# Side-chain swaps in a nanobody designed against PqqD

The target is coenzyme PQQ synthesis protein D (PqqD) from Lachnospiraceae.

Target sequence: MDKSTRIHLTKKLEVAELDGDKAMIDFETGKYFLLKGAANEIWDIIQEDTKVEDIVLNLRAQYDVSEDECLGATISFLENLKKLGFIEAK

Starting nanobody, numbered sequentially along the chain: AVQLQASGGGFVQPGGSLRLSCAASGFTFSIYSMGWFRQAPGKEREFVSYIMNDELLMYYEDSVKGRFTISRDNSKNTVYLQMNSLRAEDTATYYCAALRSRSFSDKEEDYAYWGQGTQVTVSS

Here is the predicted structure of the unmutated complex.
Amino acid sequence: MDKSTRIHLTKKLEVAELDGDKAMIDFETGKYFLLKGAANEIWDIIQEDTKVEDIVLNLRAQYDVSEDECLGATISFLENLKKLGFIEAK
Amino acid sequence: AVQLQASGGGFVQPGGSLRLSCAASGFTFSIYSMGWFRQAPGKEREFVSYIMNDELLMYYEDSVKGRFTISRDNSKNTVYLQMNSLRAEDTATYYCAALRSRSFSDKEEDYAYWGQGTQVTVSS
């Protein structure tokens, strides 16, 4: 996965707010997830098809972070979502 | 040498709370995702909770959701498990572990480093 990778949400999850953080339940598995920090913003961005580089640009407009740190953290988070079956990466 | 030192276990009544701590040394804690596992007597060790190295994602087994909260402090090389509304079925030895890969796993064989455990006993 790199800057040019396109992200497509493949599963729409029920989302609840818990103290400003998103709590999500995958009804197929019954599993419970909690997102913190920038993960909440990334989740909102990927509700529409997007490129990894555009996620990074959006986050860097809001957070004081280097491109390399932001890209690395974003890719790590998206790889977890891909493993969980929530996104496709092309 | 790598060390994970779990502590904070004890005896507690049903409905009570405990906070477990796991102090890490001998590796770069901030680049490892961390998990908690537990093992009741006569049972296999089971996954409890996971936290990403940068804290962006937490994951909880169904039986503990809403009652347990995983957290970490990378400046102190420590991962925590806050356990509330404890039940008899939560009685177990609790183990912290550091994940070998960057991707989430609920499988114990994917974890590279393990603590010796701390006993939690919930009994009236």

All structures and binding effects here are computed predictions, not experimental measurements.

## 1. Y to D at position 59

Swapping Y to D at position 59, in the binder's CDR2, makes the modelled interface deteriorate. Y59 hydrogen-bonds to target K31 and rests against K31 and F33, whereas the aspartate mutant cannot be placed with confidence. Losing the ring is a plausible cause, though there are no reliable new contacts to check. The starting design remains the reference, meaning the best design so far.

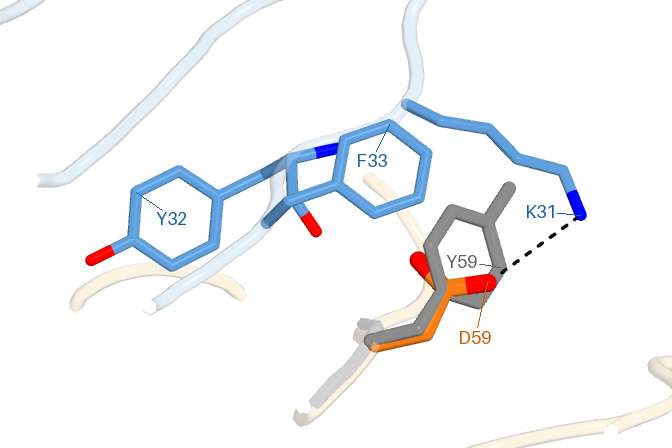
Y to D at position 59, with the old side chain gray, the new one orange, and target K31, Y32 and F33 blue. Each close-up shows one of several predicted models, with close polar atoms joined by dashes; only those that persist from model to model count as bonds in the text.

## 2. M to L at position 58

With M to L at position 58, also in CDR2, the modelled interface improves greatly. Both residues form a backbone hydrogen bond with target strand residue L34 and touch K36 in the following loop, but leucine also packs against L34. Its shorter, branched shape probably fits here better than flexible methionine. This mutant becomes the reference.

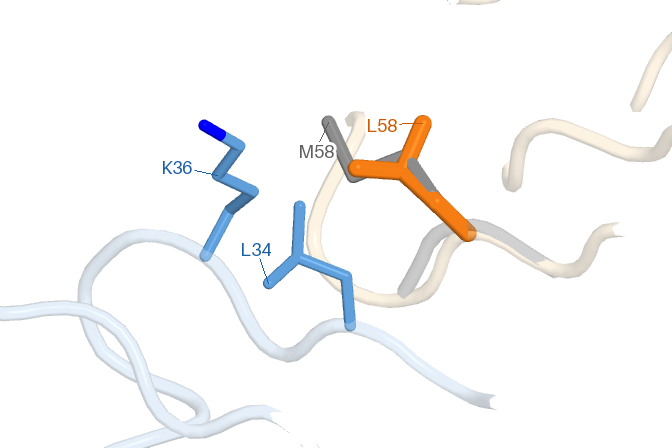
M to L at position 58, beside target L34 and K36.

## 3. S to F at position 103

The swap of S to F at position 103, in CDR3, improves the modelled interface. Serine reaches only target K83, while phenylalanine lies across E79, N80 and K83 on a helix. Even polar side chains offer carbon surface for a ring to cover. That gain seems to outweigh losing binder L57's contact with target F77 and binder F104's backbone hydrogen bond to target K83. F103 is carried forward.

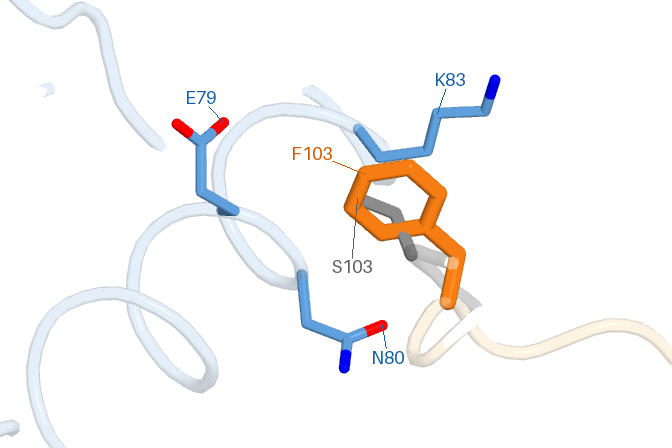
S to F at position 103, with target E79, N80 and K83.

## 4. F to Y at position 103

Going from F to Y at position 103 leaves the modelled interface essentially unchanged. Tyrosine, the same ring with a hydroxyl added, keeps the contact with target E79 but gives up N80 and K83. The contacts do not explain why that costs so little. The reference keeps F103.

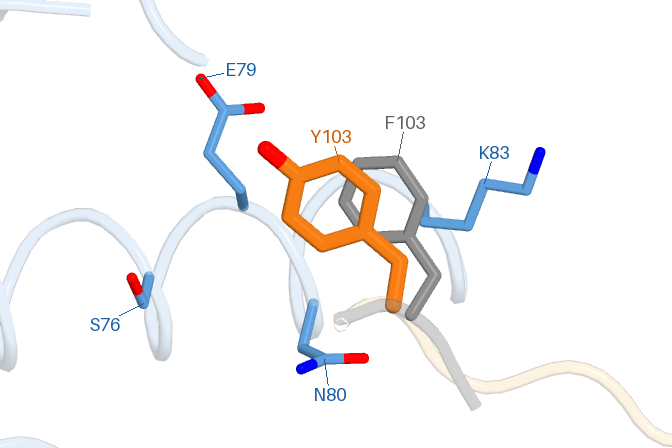
F to Y at position 103, with target S76, E79, N80 and K83.

## 5. F to W at position 103

After F to W at position 103, the modelled interface deteriorates sharply. Tryptophan still touches target E79 and K83 but loses N80. Tyrosine also loses N80 without harm, so a likelier explanation is that the bulkier indole sits poorly against this helix.

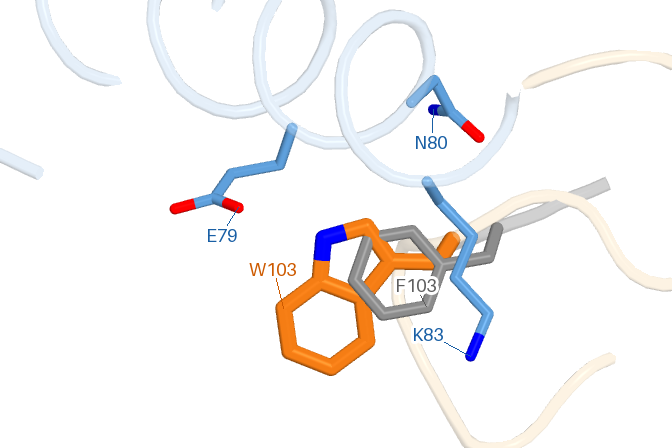
F to W at position 103, near target E79, N80 and K83.

## 6. Y to W at position 59

Y to W at position 59 causes a large deterioration of the modelled interface. In the reference, Y59 lies along target K31, Y32 and F33; tryptophan trades Y32 for L84. Binder F104 also loses target K31 and F33, although binder E61 gains a salt bridge to K31. The larger ring may be displacing F104 from a patch that CDR2 and CDR3 share.

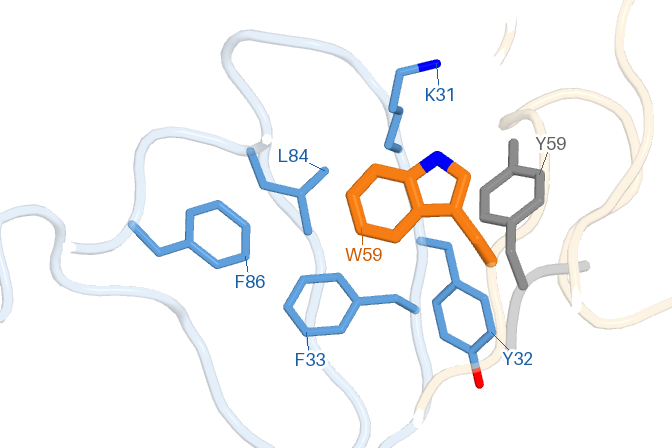
Y to W at position 59, with target K31, Y32, F33, L84 and F86.

## 7. L to W at position 58

This mutant carries L to W at position 58, and its modelled interface deteriorates severely. Leucine sits against target L34 and K36, but no dependable placement emerges for tryptophan. Perhaps so large a side chain is hard to accommodate where the backbones must approach closely enough to hydrogen-bond.

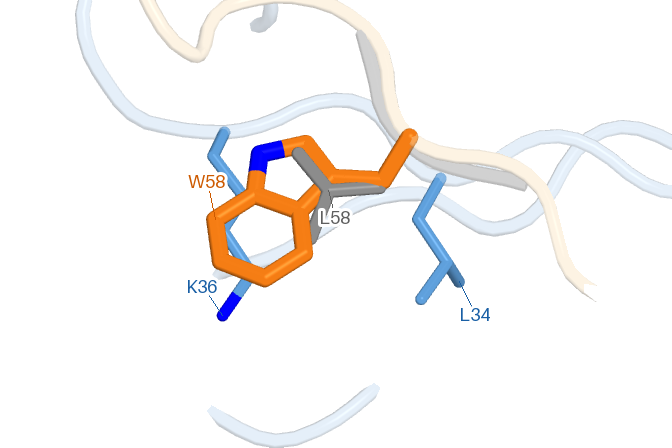
L to W at position 58, beside target L34 and K36.

## 8. L to M at position 58

Swapping L to M at position 58 restores the original residue, and the modelled interface deteriorates markedly. The backbone bond to target L34 and the contact with K36 survive, but packing against L34 goes. Binder F104 also comes away from target K31 and F33, suggesting that the fit at position 58 influences how CDR3 sits.

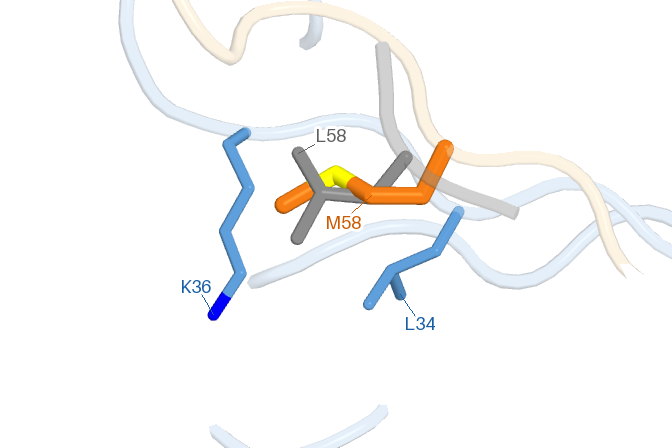
L to M at position 58, with target L34 and K36.

## 9. F to L at position 104

With F to L at position 104, in CDR3, the modelled interface deteriorates substantially. Leucine keeps the backbone hydrogen bond to target N80 and packs against N80 and L84, but lacks phenylalanine's reach to K31 and F33. Binder Y59 loses target Y32, and binder R102 loses its backbone bond to N80.

Binder F47, E61 and D106 gain interactions with target K31, evidently without compensating. The ring probably matters because it spans the target's helix and strand.

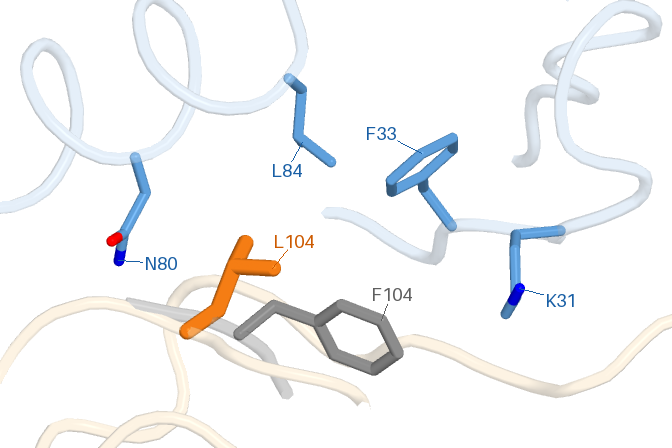
F to L at position 104, with target K31, F33, N80 and L84.

## 10. L to V at position 56

L to V at position 56, in CDR2, makes the modelled interface deteriorate. Valine retains the backbone hydrogen bond with target K36 and the contact with A39, but packs against K36 in place of F77. Being a carbon shorter, it seems unable to reach that hydrophobic helix residue.

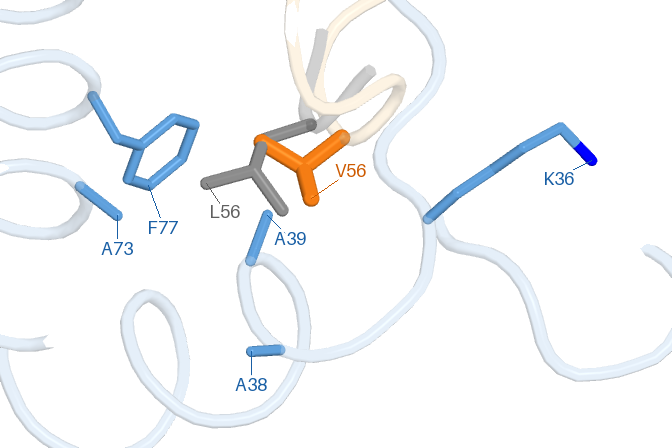
L to V at position 56, with target K36, A38, A39, A73 and F77.

## 11. N to Y at position 53

When CDR2 takes N to Y at position 53, the modelled interface improves. Asparagine has no consistent contact with the target, while tyrosine both rests against and hydrogen-bonds to target S76. The longer side chain likely extends the interface along the helix from a previously idle position. Y53 joins L58 and F103 in the reference.

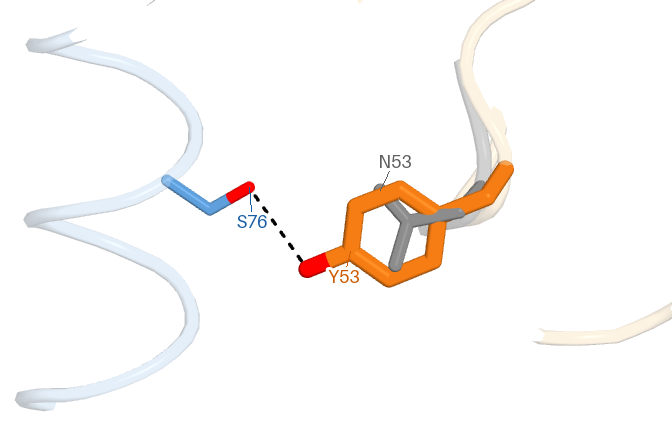
N to Y at position 53, beside target S76.

## 12. R to K at position 102

Following R to K at position 102, in CDR3, the modelled interface holds about steady. Arginine's backbone hydrogen-bonds to target N80, whereas lysine only grazes that residue, and binder Y59 loses target Y32. The swap preserves the positive charge, and these losses appear tolerable here. R102 stays.

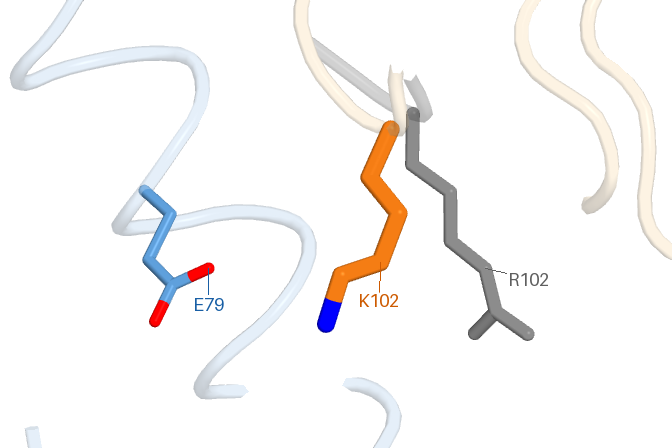
R to K at position 102, near target E79.

## 13. D to A at position 106

Swapping D to A at position 106, in CDR3, brings a steep deterioration in the modelled interface. In the reference, D106 forms a salt bridge with target K31. Alanine is small and uncharged and makes no lasting target contact, so the lost charge pair is the likely cause.

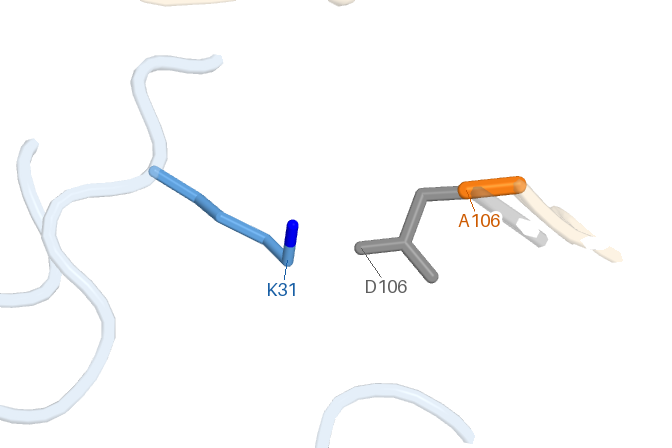
D to A at position 106, beside target K31.

## 14. L to E at position 56

With L to E at position 56, the modelled interface deteriorates strongly. Glutamate keeps the backbone bond with target K36, still touches A39, and adds a hydrogen bond to the backbone of A38. However, it loses F77, as valine does, and binder Y59 loses target Y32. Putting a charge into a hydrophobic spot probably costs more than the new bond repays.

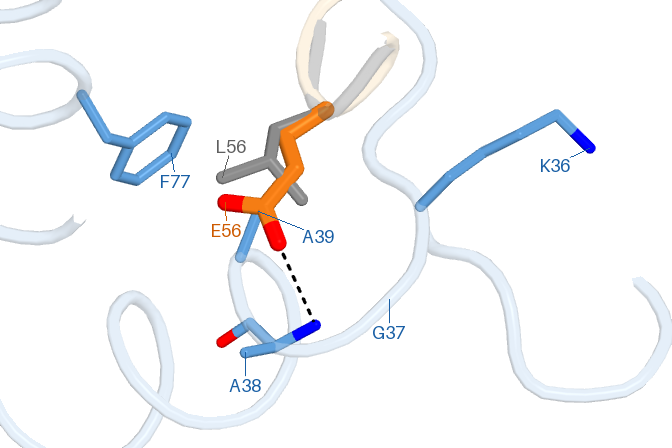
L to E at position 56, with target K36, G37, A38, A39 and F77.

## 15. S to T at position 101

S to T at position 101 makes no appreciable difference to the modelled interface. Neither residue engages the target consistently from this part of CDR3, so the added methyl group presumably has little to act on. The reference keeps serine.

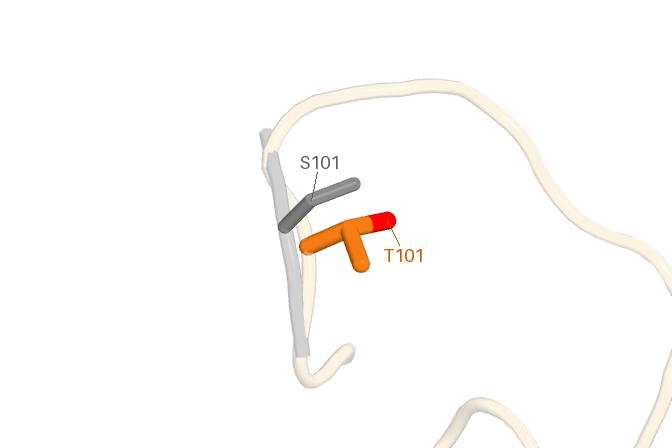
S to T at position 101, with no target residue close enough to draw.

## 16. L to M at position 58

Here L to M at position 58 is made with Y53 present, and the modelled interface again deteriorates sharply. This time methionine keeps leucine's contacts with target L34 and K36, so simply touching L34 cannot explain leucine's advantage.

The changes lie elsewhere: binder L56, Y59 and F104 lose target F77, Y32 and F33, respectively. Binder Y59 gains a hydrogen bond and E61 a salt bridge to target K31, while binder D62 meets target G30. Methionine may shift how the nanobody sits, at the expense of hydrophobic packing.

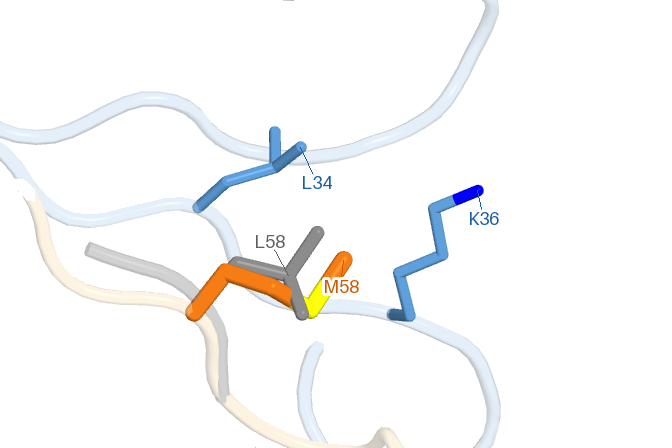
L to M at position 58, alongside target L34 and K36.

## What this target wants from a binder

The best design is mutant 11, combining N to Y at position 53, M to L at position 58 and S to F at position 103. Its modelled interface improves greatly on the start, though it is predicted with only moderate confidence.

Final sequence: AVQLQASGGGFVQPGGSLRLSCAASGFTFSIYSMGWFRQAPGKEREFVSYIMYDELLLYYEDSVKGRFTISRDNSKNTVYLQMNSLRAEDTATYYCAALRSRFFSDKEEDYAYWGQGTQVTVSS

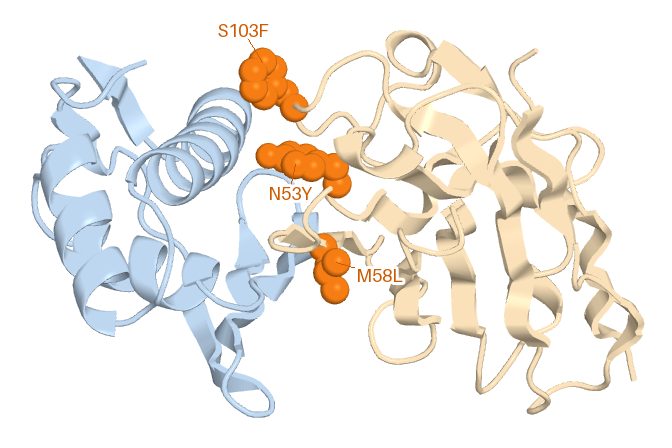
The final complex, with the target pale blue, the binder pale orange, and side chains that differ from the start as orange spheres.

The predictions favor a binder whose backbone at positions 56, 58 and 60 pairs with target K36, L34 and Y32. Along that stretch, they prefer leucine at 56 to reach target F77, leucine at 58 against target L34 and K36, and tyrosine at 59 over the strand.

On the helix side, they favor binder Y53 against target S76, phenylalanine or tyrosine at 103 near target E79, and binder F104 bridging target L84 and F33. An acidic side chain at 106 complements target K31, while conservative swaps at 101 and 102 change little.

The predictions argue against tryptophan at 58, 59 or 103, methionine at 58, and acidic residues at 56 or 59. They also disfavor shortening binder L56, replacing the F104 ring with leucine, or removing the charge of D106.